A serine, the lone polar side chain in a short run of alanine, valine and isoleucine, marked the strand at the middle of this site. Another strand, a helix and several loops surrounded it. The target was a DOT1 domain-containing protein from Thermodesulforhabdus norvegica, possibly just one domain of it, and the binder was a nanobody.

The target sequence: MLRSEEFRKIYRYYAELYKIHDEVPYRSTSVGMWAVSRPVSIYYFFQKLNLQGRRLFIDAGSGDGVVVAVASIFTNAVGIEIDPELCTLAAQAYRTLDLANASVICGNYLTLNIYYADTIYIYPDKPFDPLADLLKSKNWSGELWVYGLHFPPRGWTLRATETAGRDRLCVYAI

The starting nanobody: EVQLVESGGGVVQPGGSLRLSCVASRIISRLNNMAWYRQTPGNQRDWLATIIGGGFKLYADSVKGRFTVSRDNAKNTVYLQMNSLRPEDTALYYCRDDPNQYWGQGTLVTVSS

In silico complex, binder last:
Amino acid sequence: MLRSEEFRKIYRYYAELYKIHDEVPYRSTSVGMWAVSRPVSIYYFFQKLNLQGRRLFIDAGSGDGVVVAVASIFTNAVGIEIDPELCTLAAQAYRTLDLANASVICGNYLTLNIYYADTIYIYPDKPFDPLADLLKSKNWSGELWVYGLHFPPRGWTLRATETAGRDRLCVYAI
Amino acid sequence: EVQLVESGGGVVQPGGSLRLSCVASRIISRLNNMAWYRQTPGNQRDWLATIIGGGFKLYADSVKGRFTVSRDNAKNTVYLQMNSLRPEDTALYYCRDDPNQYWGQGTLVTVSS
């Protein structure tokens, strides 16, 4: 199956899950705000950054699992999510879409050994110094992919910024 | 509906080894990821190890290098090999499909001299 066809299956699943019928760029859901354009931008960014060439992608705070679902088109993708309702929603999506490379672990990413990943993604709603400091303390050699511009990790080197409309994905290394 | 049964617990001396087994019900057609947890009285369950469908294995720092997770898809079974056991490894051990919120009864491991 082509990656674009697999992406459309994922997009349709989440659009139907949240009953997205209009051109409204955001929709309030039982699990928070879901942006109609974000999965498309994420798919574009993952192609641009050659996620296919990576071994293990981890989404720290993966929420409803849409980012992990898209990442699983390219490589092994694992979400870490502490909210059990969101974990269940994500696991249901991966089962329904038959995404063998997508998984979710219900837990705290600060206590899991996520530094086995060569790519760690986060969409922060606040500074994430505990995670950034943990990865530095482990002398982690992977790439930290941060969605948006609001919470750059202090003391990390910005390697690239990918842009799709108003969406940004920033690539950091130690 | 997924049912998981843990076994292989017992009493061992410090430095000893045990191999835990987790057998999935006959209804399961596939397992995307499987995880091991442990729990001491009065505490939350602690995550120990996960094996995902692609074969990647993740371990908590407290058990890395001592415990090994593996799976045998033909037997619908996941294993936890525990070496160099310590008294603080004494706990009730659980396996599950990690997103699933149902817990079995677990298998007890006691490490004491």
């Amino acid at each position: 199956m082509l990656r674009s066809e697999e992406f459309r299956k994922i997009y349709r699943y989440y659009a139907e899950l949240y009953k997205i019928h209009d051109e409204v760029p955001y929709r309030s859901t039982s699990v928070g705000m879901w942006a109609v354009s974000r999965p498309v931008s994420i798919y574009y960014f993952f192609q641009k950054l050659n996620l296919q060439g990576r071994r293990l992608f981890i989404d720290a705070g993966s929420g409803d699992g849409v980012v992990v679902a898209v990442a699983s088109i390219f490589t092994n993708a694992v979400g870490i999510e502490i909210d059990p309702e969101l974990c269940t929603l994500a696991a249901q999506a991966y089962r329904t879409l038959d995404l063998a490379n997508a998984s979710v672990i219900c837990g705290n990413y600060l206590t899991l050994n996520i530094y086995y990943a060569d790519t760690i993604y986060i969409y922060p709603d606040k500074p994430f110094d505990p995670l950034a400091d943990l990865l530095k303390s482990k002398n982690w050699s992977g790439e930290l992919w941060v969605y948006g511009l609001h919470f750059p990790p202090r003391g990390w080197t910005l390697r690239a910024t990918e842009t799709a409309g108003r969406d940004r994905l920033c690539v950091y290394a130690i | 509906e997924v049912q998981l049964v843990e076994s292989g617990g017992g009493v061992v001396q410090p430095g000893g080894s045990l191999r835990l087994s987790c057998v999935a019900s006959r209804i399961i057609s596939r397992l995307n990821n499987m995880a091991w947890y442990r729990q001491t009285p009065g505490n939350q369950r602690d995550w120990l190890a996960t094996i995902i469908g692609g074969g990647f294995k993740l371990y908590a720092d407290s058990v890395k290098g001592r415990f090994t997770v593996s799976r045998d898809n033909a037997k619908n079974t996941v294993y936890l090999q525990m070496n160099s056991l310590r008294p603080e490894d004494t706990a009730l051990y659980y396996c599950r499909d990690d997103p699933n919120q149902y817990w079995g009864q677990g298998t007890l491991v006691t490490v004491s001299s």

All structures and binding changes came from a computational model's assessment of predicted interfaces, and none was measured. Residues were numbered sequentially along each chain, not by an antibody scheme. Each trial altered the incumbent, the best design so far.

The first trial combined R30N and Y59N. Arg30 in CDR1 had formed a salt bridge with the target's Asp98, and the backbone of Tyr59 in CDR2 had hydrogen-bonded to the target's Asn113. The variant was less likely to bind, by the model, and had no reliable pose. Losing the charge pair may have contributed.

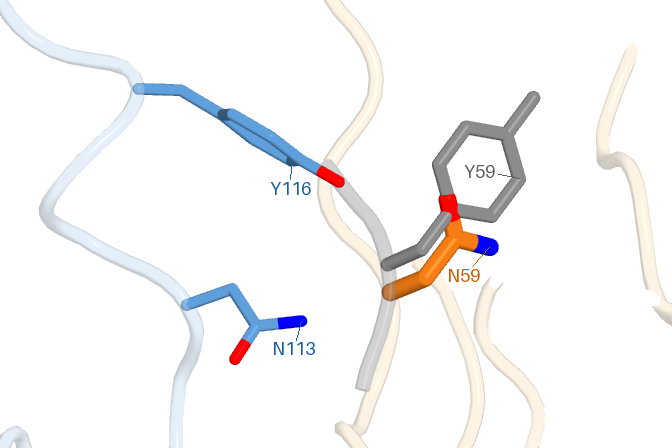
Y59N near the target's Asn113 and Tyr116, with the old side chain gray, the new one orange and target residues blue. The close-ups each come from a single predicted structure, whose polar contacts are dashed; the discussion ignores those that don't recur across predictions.

R30L replaced the same arginine, while D98G replaced the nanobody's own Asp98, a CDR3 residue resting on the target's Ile105. The modelled interaction got weaker, and the placement became uncertain. Leucine cannot form a salt bridge and glycine has no side chain to pack, so either could have been responsible.

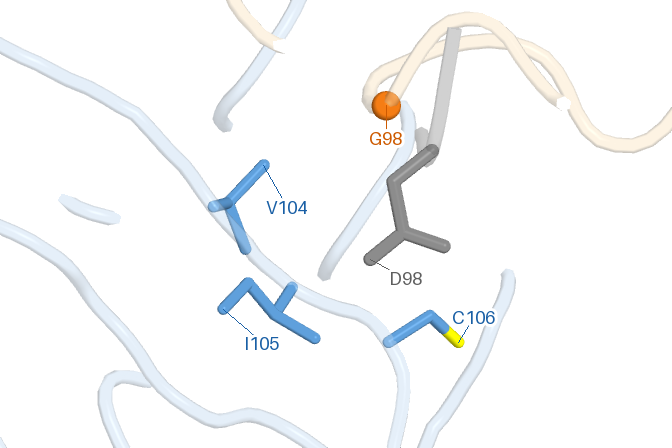
D98G, overlaid on the earlier pose, beside the target's Val104, Ile105 and Cys106.

P99T changed a CDR3 proline that lay against the target's Ala91 and Val104. It was computed to be unfavorable, with no dependable pose. In this setting, the rigid ring may have held the loop in place.

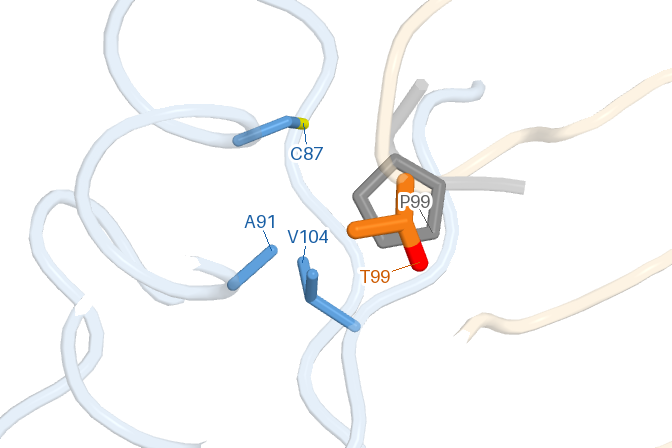
P99T with the target's Cys87, Ala91 and Val104.

Next door, N100S replaced an asparagine that had no consistent contact with the target. The substitution was predicted to destabilize the complex, and the model could not place the nanobody with confidence. The contacts offered no explanation.

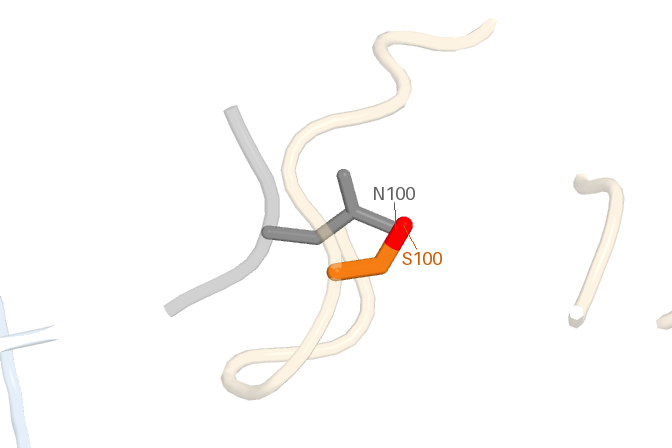
N100S, with no target residue close enough to draw.

The fifth trial paired P99T with I52L, at a CDR2 isoleucine that touched the target's Val78. Binding became less likely, by the model, and again no clear pose emerged. Since P99T had already fared poorly alone, this said little about the leucine.

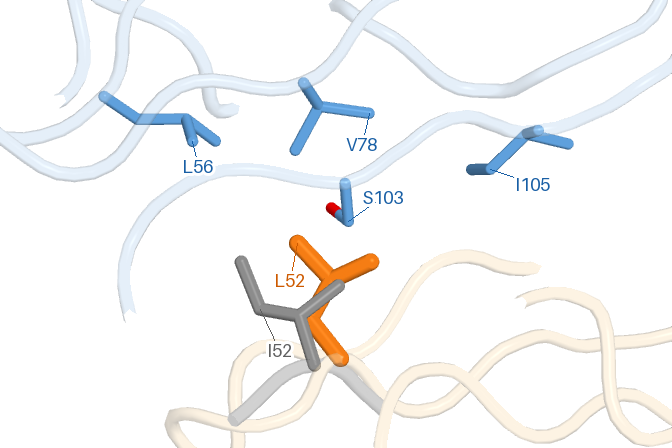
I52L near the target's Leu56, Val78, Ser103 and Ile105.

Then came L31S and D98Q. Leu31 in CDR1 had no lasting target contact, and the nanobody's Asp98 still leaned on the target's Ile105. The pair was computed to be favorable and became the incumbent. Ser31 brushed the target's Leu99, Ala100, Ala102 and Ser103, while Gln98 grazed Val104 through Cys106. Less bulk in one place or less charge in the other may have eased the approach to the strand.

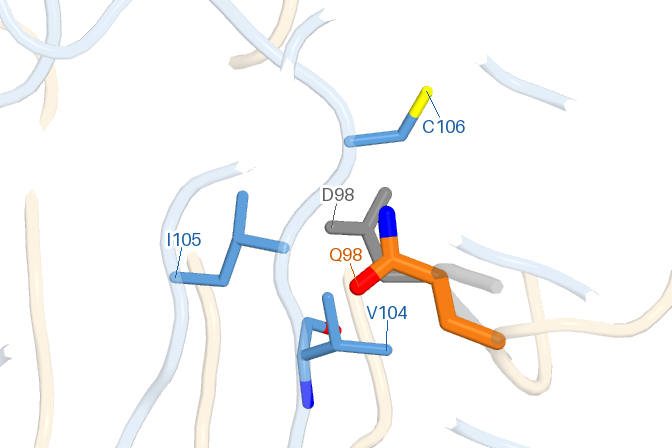
D98Q alongside the target's Val104, Ile105 and Cys106.

N33S shortened a CDR1 asparagine that hydrogen-bonded to the backbone of the target's Val104. The modelled interaction got much stronger, and the substitution was kept. Serine preserved that bond, the backbones of the nanobody's Ser31 and Gly53 gained bonds to the target's Ser103, and its Ser29 met the target's Arg95. The shorter side chain probably let both loops draw closer.

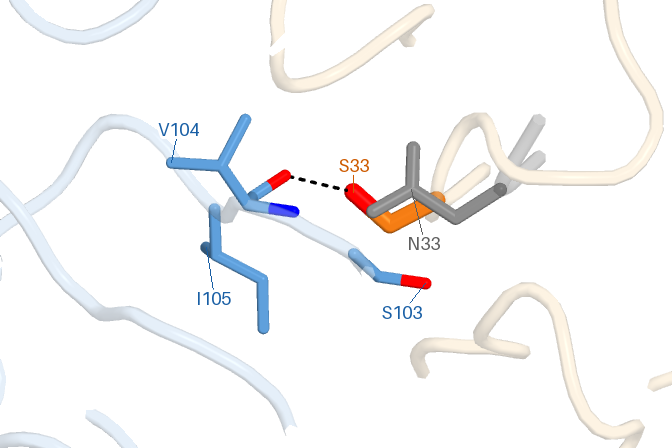
N33S facing the target's Ser103, Val104 and Ile105.

G53Y and G54Y put two rings into CDR2. Gly53 had bonded to the target's Ser103, and Gly54 had skimmed its Asn76, Ala100 and Asn101. This variant was far less likely to bind, by the model, and lacked a credible pose. A turn so close to the target probably had no room for both tyrosines.

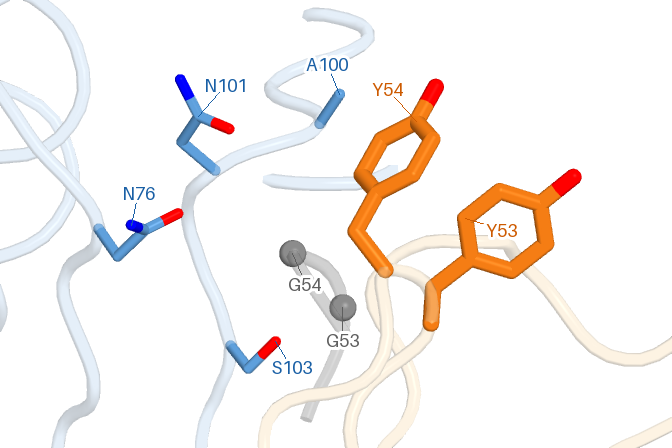
G53Y and G54Y near the target's Asn76, Ala100, Asn101 and Ser103.

The ninth trial joined S31Y with F56N. The backbone of Ser31 had bonded to the target's Ser103, and Phe56 in CDR2 had covered the target's Leu56 and Tyr116. Together they were predicted to destabilize the complex severely, leaving no settled pose. Crowding at 31, lost hydrophobic packing at 56, or both could explain it.

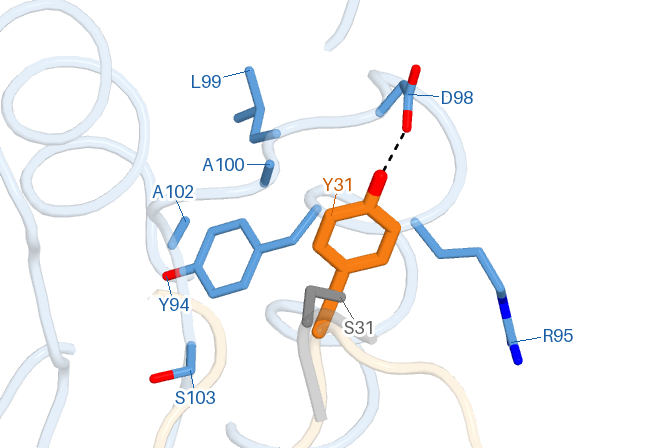
S31Y among the target's Tyr94, Arg95, Asp98, Ala100 and Ser103.

G53S returned to the glycine bonded to the target's Ser103, and R96D reversed the charge of a CDR3 arginine bonded to the backbone of the target's Cys106. The computed effect was unfavorable. Ser53 bonded to the target's Ala100 backbone instead, and Asp96 made no steady contact. The nanobody's Trp47 and Leu58 gained packing, but CDR1 lost its hold on the target's Arg95, Ser103 and Val104, which probably mattered more.

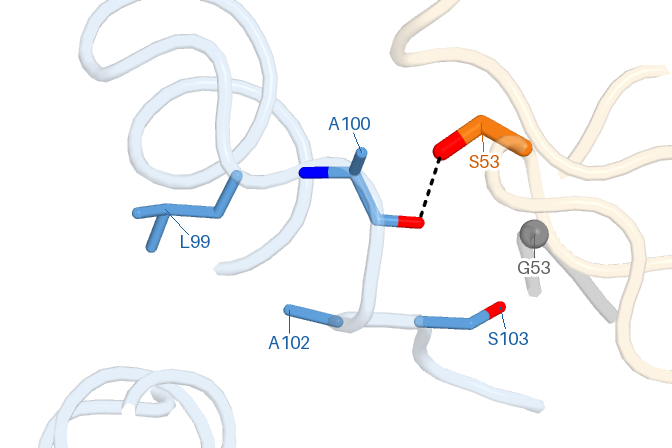
G53S by the target's Leu99, Ala100, Ala102 and Ser103.

S33I and I52V altered the serine bonded to the target's Val104 and the isoleucine touching its Val78. The modelled interaction weakened sharply, and no trustworthy pose remained. Isoleucine's side chain cannot hydrogen-bond, and valine may have been too short to pack well.

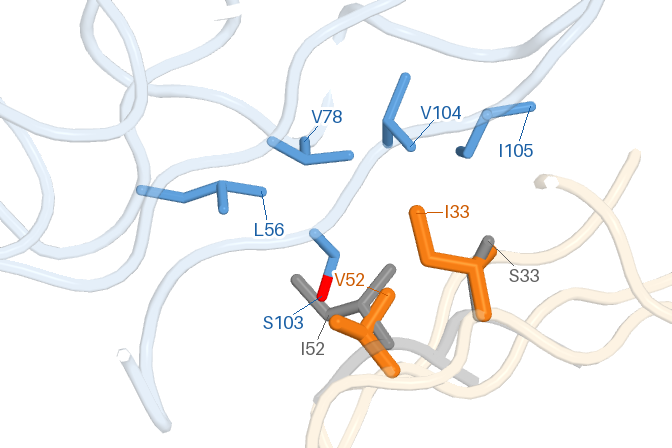
S33I and I52V, overlaid on the earlier pose, with the target's Val78, Ser103 and Val104.

In CDR3, Q98M and P99V replaced the glutamine on the target's Ile105 and the proline on its Ala91 and Val104. They were computed to be strongly unfavorable. Met98 kept Ile105 and added a backbone bond to the target's Cys106, while Val99 kept only Val104. Elsewhere, the nanobody's Ser33 and Gly53 lost their hydrogen bonds and Trp47 left the target's Leu112. The local gain apparently came at the expense of the wider fit.

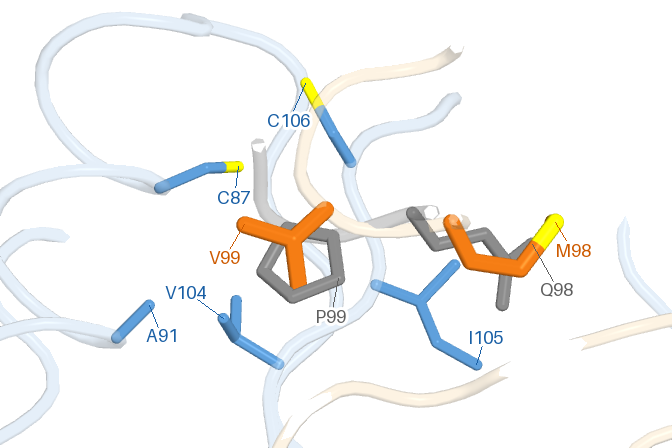
Q98M and P99V against the target's Ala91, Val104, Ile105 and Cys106.

The thirteenth trial applied I52L and P99T to the current incumbent, where Ile52 still touched the target's Val78 and Pro99 its Ala91 and Val104. The pair was predicted to stabilize the complex and was carried forward. The pose shifted. Leu52 reached the target's Asn76 and Asn101 as well as Val78, and Thr99 packed on the target's Arg95 and bonded to it through the backbone. CDR1 traded its earlier contacts for new ones, with Ser31 bonding to the target's Asp98 and Ser33 to its Ser103. This same pair had lost in the fifth trial, so the intervening substitutions probably made the new pose accessible.

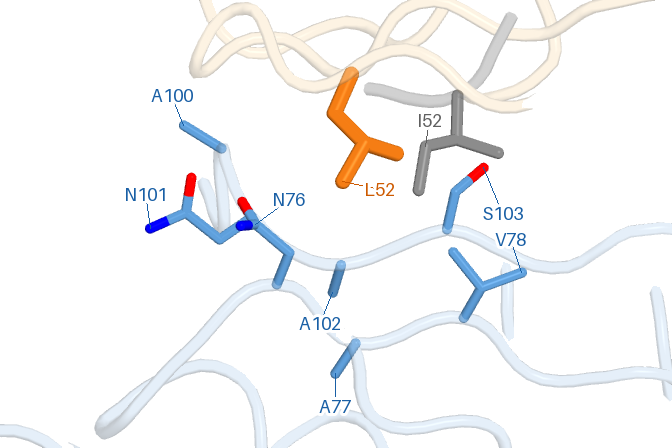
I52L near the target's Asn76, Val78, Asn101 and Ser103.

N100G removed a CDR3 side chain that by now grazed the target's Arg95. The result was more likely to bind, by the model, and became the incumbent. Glycine also barely met Arg95, but the nanobody's Thr99 gained the target's Tyr94, while Leu52 left Val78. Glycine's backbone freedom, which the serine tried earlier lacked, may have let the loop settle against the helix.

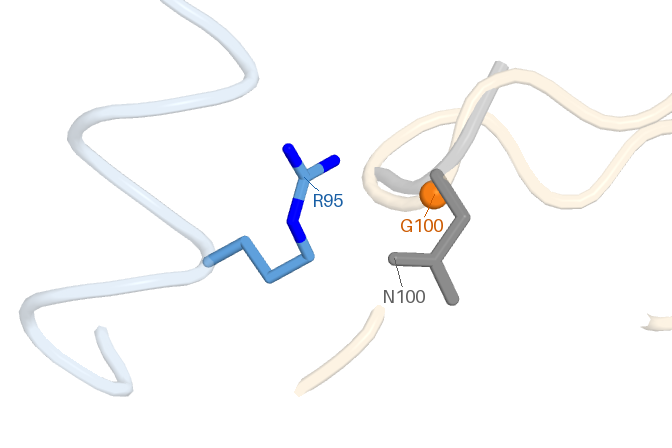
N100G beside the target's Arg95.

T99K replaced the threonine nestled against the target's Tyr94 and Arg95. The modelled interaction got far weaker. Lysine kept only Arg95, and although the nanobody's Leu52 gained the target's Ser103, its Gln101 lost a hydrogen bond to the target's Thr88. A long, positive side chain beside an arginine plausibly pushed CDR3 out of position.

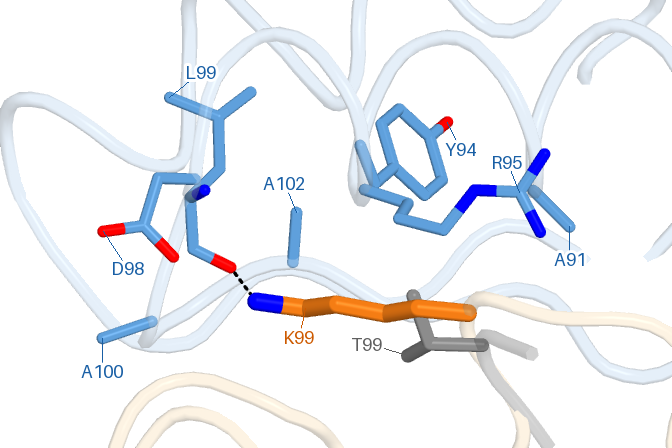
T99K near the target's Ala91, Tyr94, Arg95 and Asp98.

The best design overall carried L31S, N33S, I52L, D98Q, P99T and N100G. It had a confidently predicted interface and was far more likely to bind than the start, by the model.

Its sequence: EVQLVESGGGVVQPGGSLRLSCVASRIISRSNSMAWYRQTPGNQRDWLATILGGGFKLYADSVKGRFTVSRDNAKNTVYLQMNSLRPEDTALYYCRDQTGQYWGQGTLVTVSS

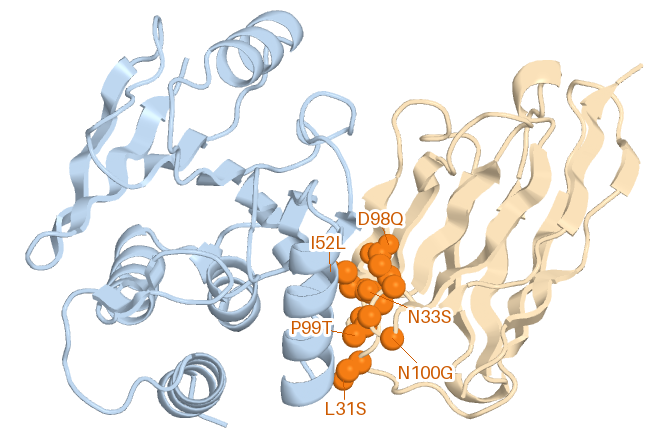
The final complex, with the target pale blue, the nanobody pale orange and the changed side chains as orange spheres.

The predictions favored small polar side chains in CDR1, with serines at 29 and 31 bonding to the target's Asp98, and Ser33, the clearest single gain, bonding to its Ser103. In CDR2 they favored Leu52 against the target's Asn76 and Asn101, and glycines at 53 and 54 bonding to the Ala100 backbone. Around this polar center, the nanobody's Trp47, Phe56 and Leu58 covered the target's hydrophobic Ile105, Leu112, Leu56 and Val78, while framework Asp61 and Lys64 met the target's Tyr115 and Tyr116.

In CDR3, the model preferred Gln98 bonding to the target's Ser103 and a compact Thr99, followed by glycine, against the helix, where Gln101 reached the target's Thr88. Threonine helped only alongside Leu52 and the earlier gains. The predictions argued against lysine at 99 and, on evidence from paired substitutions only, against bulky side chains at 31, 33, 53 and 54 or losing the ring at 56.